The target is Bm14685, isoform b, from Onchocercidae.

Target sequence: MQAEINGRMFFVNDGLDGLKALYTFVSYFDPFDASLKCVLHAFENDLKAREVEHTLKCNIFFKLIQLACDPSQSMEVVLEPDCTALHPMDYHLCWHLWFILRILRFEHPSESVEHVLHIRYAEQLCQMQLYHLAAIVLMHISDLQSRSDSLIELCDRIADKADEETYMKLSTMALLPDSVIARSRYMRAKLEGNEVKMCLYALQGGMLDEAHSVFFEKVAPDMIISGGE

Starting minibinder: MEEDEFEFFLEIGEKLVEELEEFFDIVRKYANRGDDEPFNKDSFEEIMKSLEKVKDALKELEDIWREAPGNDDDPEVFFIEFFDDDDDDE

The predicted pose of the binder on its target:
Amino acid sequence: MQAEINGRMFFVNDGLDGLKALYTFVSYFDPFDASLKCVLHAFENDLKAREVEHTLKCNIFFKLIQLACDPSQSMEVVLEPDCTALHPMDYHLCWHLWFILRILRFEHPSESVEHVLHIRYAEQLCQMQLYHLAAIVLMHISDLQSRSDSLIELCDRIADKADEETYMKLSTMALLPDSVIARSRYMRAKLEGNEVKMCLYALQGGMLDEAHSVFFEKVAPDMIISGGE
Amino acid sequence: MEEDEFEFFLEIGEKLVEELEEFFDIVRKYANRGDDEPFNKDSFEEIMKSLEKVKDALKELEDIWREAPGNDDDPEVFFIEFFDDDDDDE
């Protein structure tokens, strides 16, 4: 009892250091019938009275405790990248927390927060050349038009970089429609100057005007000149 | 790239779900209880023990992210550029 009052806290890791004050508060204030929710409320009021409540603003572990205690809180409070990452522009942990908290049936954040989260994390995955994972992330965009536009933009952007393994992963792991993938393959065939493949992929992508134009301007004349192979 | 054996998030994601679910169950056990047993230091140590497992799973996920291949640039050099003082880009 006395050793606890002289109070070195047993926080084991840097990520948990911000909870030392709460640990001390819990150790010295153990009233009858107090719930964790009541203790957290009292602790926050103590911090407000001392004008130091900002010291827990970016502590993800404290926010996780609060979220579990108060189901009326939006999960948005734990999705701030400043609180989950060493670097302010890293959405890696935020996105995984969002996904897990959704699985665990917490209330969803606002649609705008979810949209930004998906776009920013998918962009980071593209910078790492993990295009199939970026597509999987983009598939979580709730608005159908925005989701389709983002996936088409991804496929267009990677046309000069994608290989057959990338396209296979987009089809089998991200489950992109064949027509969307064919659009990317059409653009790649265009960059390679392969008019036969351009025509094939334009047909597969439902790009009928482009297929018609390529066939009659390039493919059919070459067949006539070379004897109709 | 042959990182399919660690598939980006599969094994770590399952571990993180399990640890977070356990953590939330422990916290909820104490959240609204103020009946005949107050929330105390032993209760908080149970929460902290579970939270350390969550932290370990989060660190494993972050380590996979940092070790992703195909990045020729030193991440520290990249961060230095971002933290240069370009305060008021318009």

All structures and binding effects here are model predictions, so experiments might show something different.

## Mutant 1

Before E62D and R66Y go on the order sheet, are they predicted to hurt binding? No, they help. Both sit in the binder's second helix, where E62 and R66 only graze the target. The shorter D62 settles against target L93, while Y66 meets target H87 and hydrogen-bonds to D90. An aromatic ring with a hydroxyl plausibly suits this partly polar patch, though the pose also shifts. This mutant becomes the template, the design that receives further mutations.

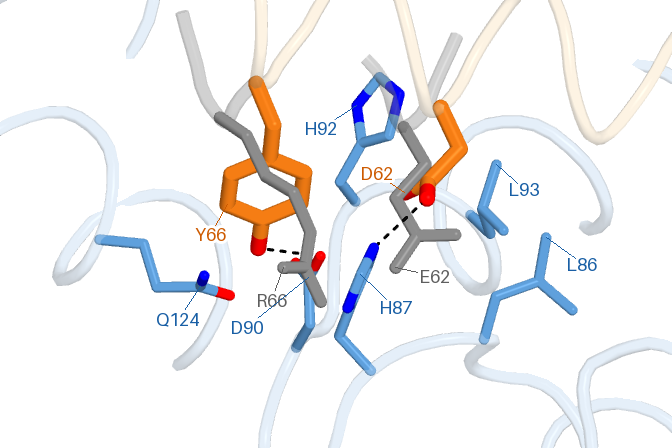
E62D and R66Y, with old side chains gray, new ones orange, and target residues including H87, D90 and L93 blue. These views use one predicted model apiece and draw its polar contacts as dashes; the discussion ignores those that don't recur across predictions.

## Mutant 2

Is predicted binding diminished by P38L and F83N? No, it is about the same, and the template stays. Binder loop position 38 is marginal with either residue. In the tail, polar N83 gives up the phenylalanine's contacts with target W95, F99, I136 and H140. The pose shifts and binder F6 reaches target I136 and M173, perhaps compensating.

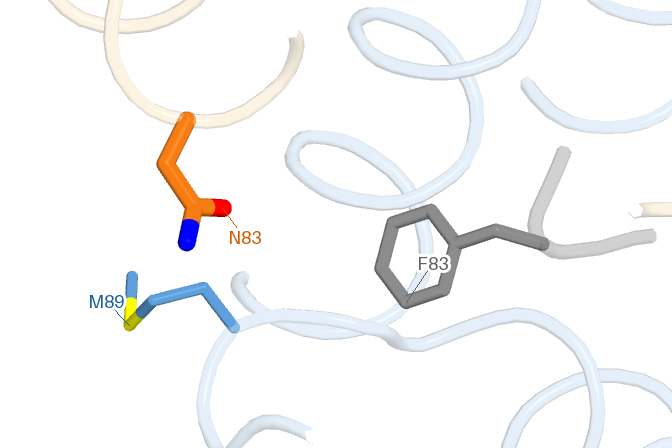
F83N near target M89, with the old binder laid onto the new pose.

## Mutant 3

Are L16M and F83M likely to reinforce the interaction? No, it is likely left as is, and so is the template. In the binder's first helix, M16 keeps leucine's hydrophobic contact with target I100. M83 finds no lasting partner, again suggesting that the tail's contacts are dispensable.

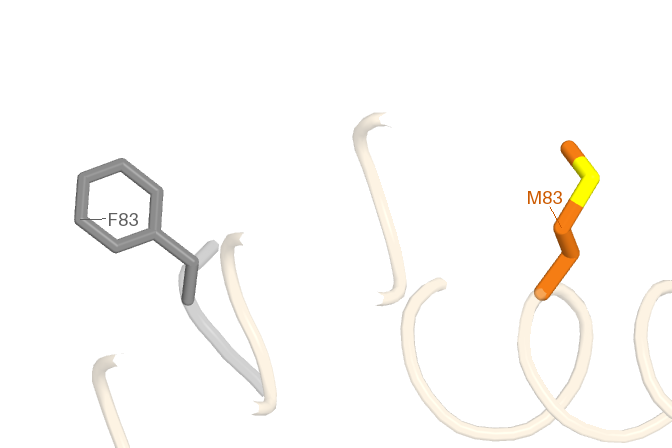
F83M, with the old binder laid onto the new pose and no target residue close enough to draw.

## Mutant 4

Is the predicted effect of F23W and I47N on affinity enhancing, neutral or detrimental? Strongly detrimental, so both are dropped. Binder F23 rests against target L64 and I65, while I47 skims target L36. The mutant cannot be placed reliably, leaving no new contacts to read. Tryptophan may be too bulky, or asparagine may disturb hydrophobic packing between the binder's helices.

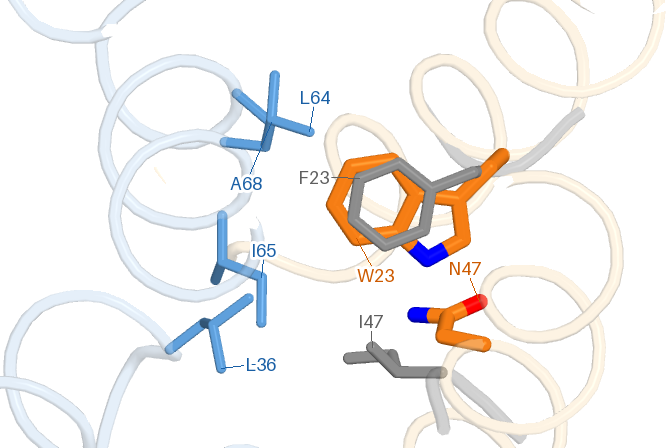
F23W and I47N beside target L36, L64, I65 and A68.

## Mutant 5

What do R33Q and W65F do to the modelled interaction? Nothing notable, and neither is kept. Binder loop residue 33 loses only a glancing touch with target S35. F65 retains tryptophan's neighbors, target H92, Y121, L125 and M128, and adds L130, so a smaller ring seems sufficient for this pocket.

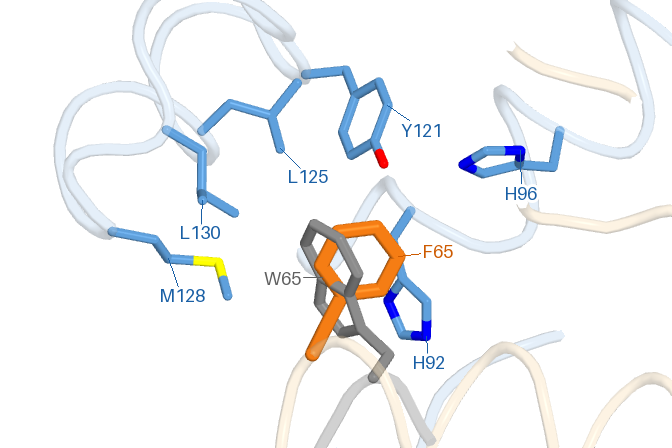
W65F among target H92, Y121, L125, M128 and L130.

## Mutant 6

What is the predicted effect of L16Y, F24I and F39M on binding? Negative, and by a wide margin, so the template stands. Y16 loses target I100. Where F24 spans target A68, L101, L104 and F106, I24 reaches only F106. In the loop between the helices, M39 keeps target L36 and gains S35 and a backbone bond to A34, but leaves V26 and V39. Binder Y30 also loses its backbone bond to target L36. The combined losses may be responsible, but no mutation can be singled out.

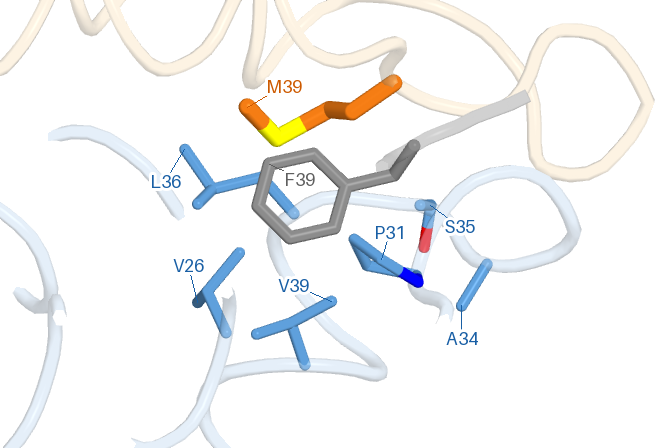
F39M near target V26, A34, S35, L36 and V39.

## Mutant 7

Would ordering V27Y and F82E mean giving up predicted affinity? Yes, a great deal, and both are discarded. Y27 keeps valine's contacts with target A68 and C69 and adds L36, but the pose shifts and binder Y30 again loses its backbone bond. Charged E82 abandons target H96 and I100. Earlier mutants lose F82's contact with H96 harmlessly, so crowding by the tyrosine is the likelier, though unproven, cause.

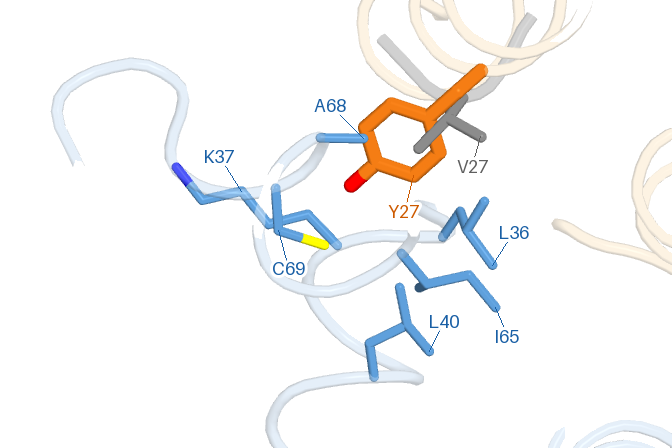
V27Y beside target L36, A68 and C69.

## Mutant 8

Do F44M, W65Y and E90N diminish computed binding? No, they enhance it, and all three enter the template. M44, in the second helix, keeps target L22 and Y23 but loses V26; terminal residue 90 has no stable contact either way. Y65 still lies against target H92 and M128, and now hydrogen-bonds to H96 and Y121, which its hydroxyl may explain. The pose also shifts, bringing binder F9 onto target H96 and V137, so the credit cannot be assigned.

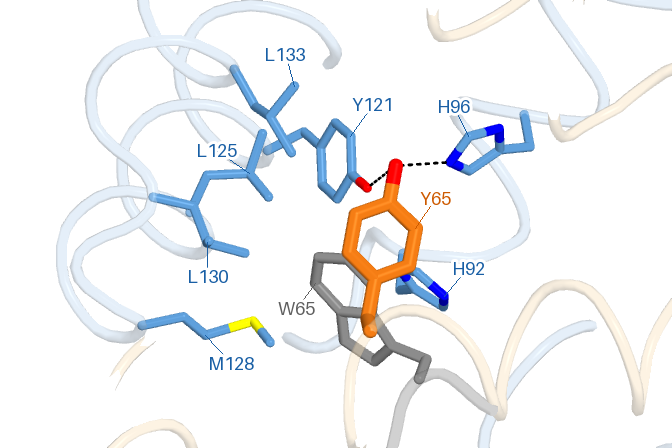
W65Y among target H92, H96, Y121, M128, L130 and L133.

## Mutant 9

Is the interaction likely to be strengthened by K55V and Y66W? No, it probably changes little, and the template is retained. V55 keeps target F61 and trades L16 for V12, suggesting that lysine contributes through its hydrocarbon stem. W66 lies against target R8 as tyrosine does, and either ring suits an arginine neighbor.

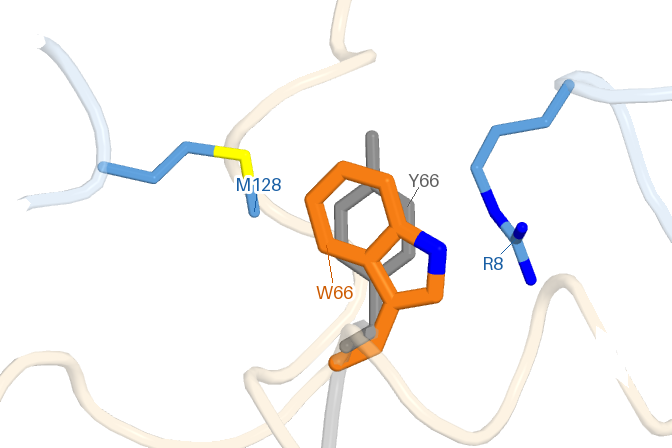
Y66W near target R8 and M128.

## Mutant 10

How should F24T and L61Q be classed for predicted affinity? As neutral, and neither is adopted. T24 retains only target F106 from the phenylalanine's hydrophobic patch. Q61, in the second helix, keeps target L93 and exchanges H96 for H92. In the shifted pose, binder R28 hydrogen-bonds to the backbone of target A68, which may offset the losses. Apparently, shrinking residue 24 is not always costly.

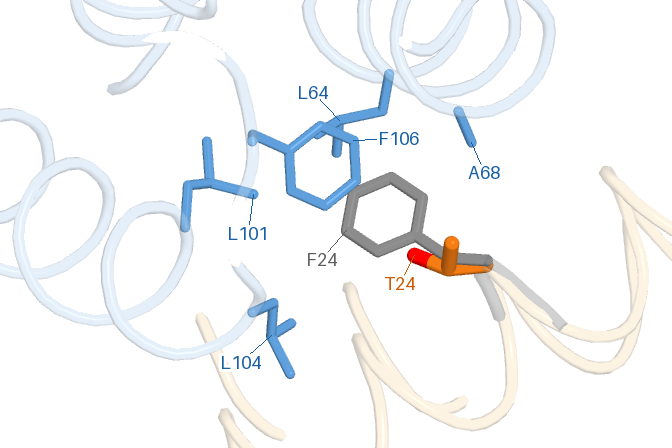
F24T facing target L64, A68, L101, L104 and F106.

## Mutant 11

What happens to the predicted interaction with E21A, F24L and L51M? It loosens sharply, so none is carried forward. A21 still touches target L104. L24 keeps target F106 and gains L64, but loses A68, L101 and L104. In the second helix, M51 keeps target L16 and F61 while trading I65 for L19, and the pose moves. Since threonine is tolerated at 24, these contacts do not readily explain so large a drop.

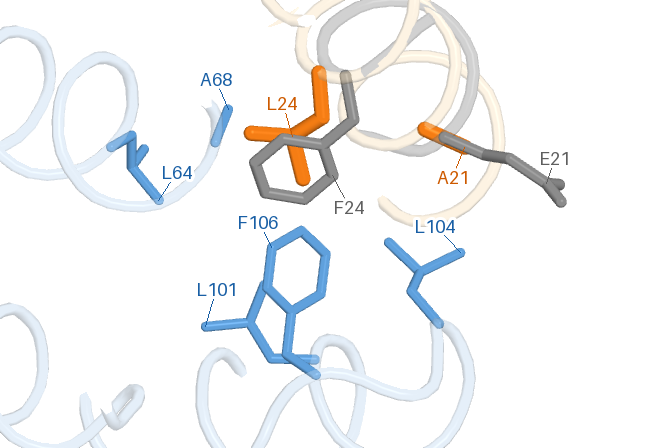
F24L and E21A beside target L64, A68, L101, L104 and F106.

## Mutant 12

How do V17M and L51A affect modelled binding? Positively, and this mutant becomes the template. In the first helix, the longer M17 extends from target I100 to I103, plausibly covering more hydrophobic surface. A51 keeps target F61 but releases L16 and I65, while binder V27 gains target I65 and M44 gains L19. The smaller residue may let its neighbors settle, though the two effects are not separated.

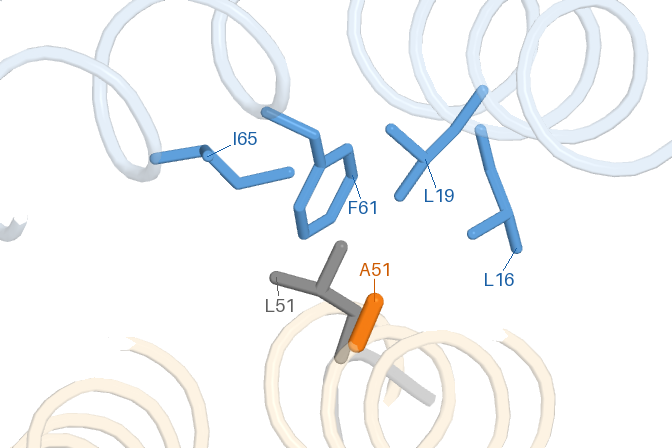
L51A facing target L16, L19, F61 and I65.

## Mutant 13

Before ordering L58F, F79H and F82L, should we expect binding to suffer? No, they look essentially neutral, and the template is unchanged. In the second helix, F58 keeps target L93 and swaps V12 for F61, one hydrophobic partner for another. In the tail, H79 loses target L133, and residue 82 is unengaged before and after.

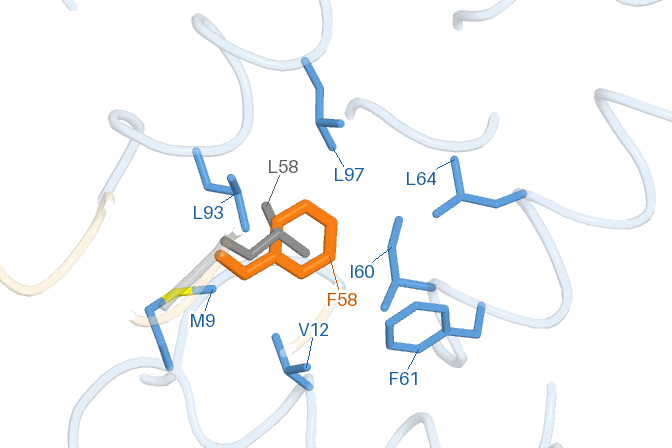
L58F among target V12, F61, L64 and L93.

## Mutant 14

Is predicted binding diminished in the A51L, L61F mutant? Yes, so both are set aside. L51 regains target L16 alongside F61. Binder F61 touches target H92 and H96, but loses leucine's contact with L93 and its backbone hydrogen bond to H92. The pose shifts, and binder F9 leaves target F99, I136 and V137. The rigid ring may fit poorly between the histidines.

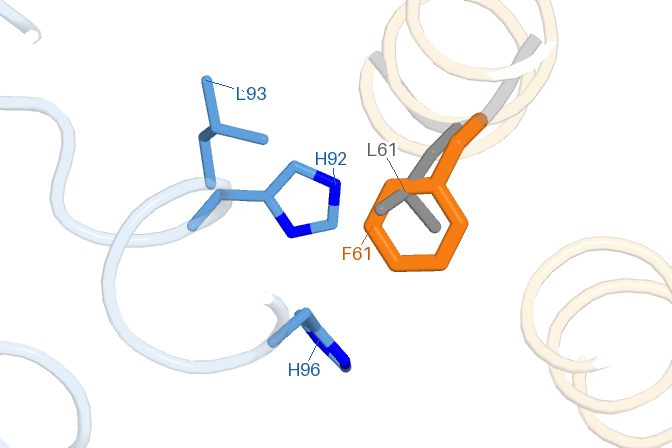
L61F beside target H92, L93 and H96.

## Mutant 15

Are K59I and F79H likely to reinforce binding? No, it likely holds steady, and the template remains. In the second helix, I59 touches target M9 just as lysine does, so charge seems unnecessary there. H79 again lets go of target L133, while binder D63 gains a salt bridge to target R8, with no net benefit.

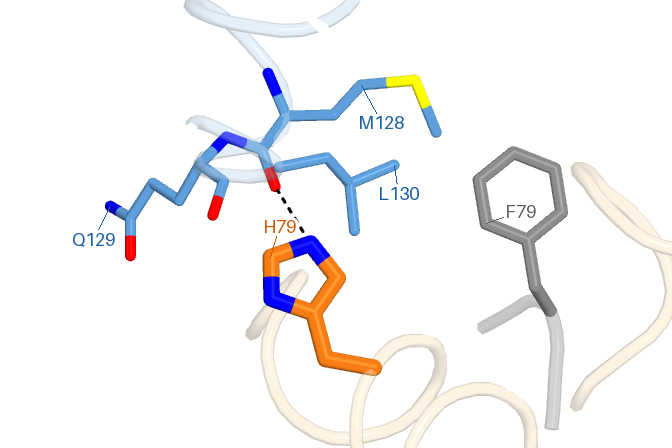
F79H near target M128, Q129 and L130, with the old binder laid onto the new pose.

## Mutant 16

Are E21D and A51L predicted to be enhancing, neutral or detrimental? Neutral, and neither is kept. The shorter D21 still reaches target L104. L51 adds target L16 and I65 to F61, while binder V27 loses target I65. Leucine's harmless return hints that L61F drives the loss in mutant 14 and V17M the gain in mutant 12, though neither is tested alone.

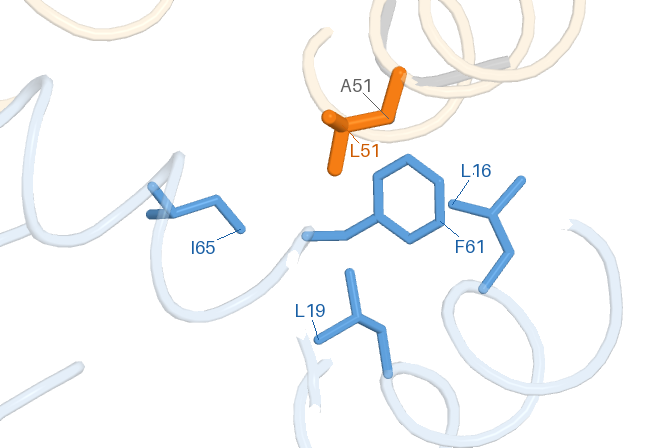
A51L facing target L16, L19, F61 and I65.

## What the predictions favor

The best design is mutant 12, carrying V17M, F44M, L51A, E62D, W65Y, R66Y and E90N. It is predicted to bind far better than the start, with a confidently modelled interface.

Final sequence: MEEDEFEFFLEIGEKLMEELEEFFDIVRKYANRGDDEPFNKDSMEEIMKSAEKVKDALKELDDIYYEAPGNDDDPEVFFIEFFDDDDDDN

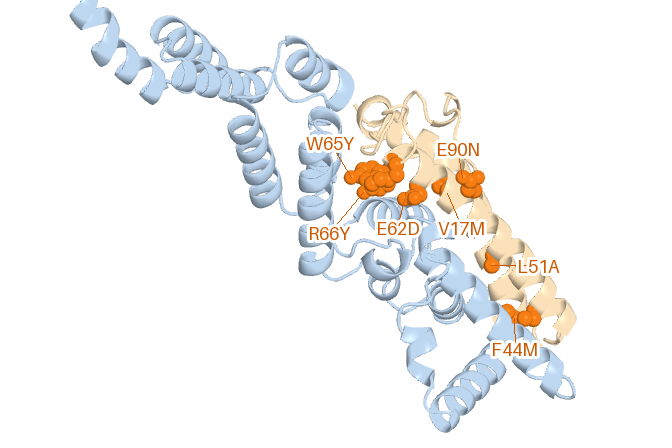
The final complex, with the target pale blue, the binder pale orange and side chains that differ from the start as orange spheres.

The predictions favor broad hydrophobic contact from both binder helices. On the first, F9 sits among target W95, H96, F99, L133, I136 and V137, M17 reaches I100 and I103, and F23, F24 and V27 cover the patch around target L64, I65 and A68. Binder Y30 and A31 add backbone hydrogen bonds, and F39 covers target V26, L36 and V39.

On the second helix, methionines at 44 and 48 meet target L19 and Y23. Position 51 accepts alanine or leucine, and 58 leucine or phenylalanine. The helix's end favors polar groups alongside rings: D62 forms a salt bridge with target R8, Y66 hydrogen-bonds to target D90, and Y65 lies against target H92 and M128, its polar partner varying between models (Q124 in the final one).

The predictions discourage larger aromatics at binder positions 16, 23, 27 and 61, and changing several hydrophobic contacts at once, although every such warning comes from combined mutations. Tail contacts at 79, 82 and 83 appear expendable, so the helices and their connecting loop are the parts to preserve.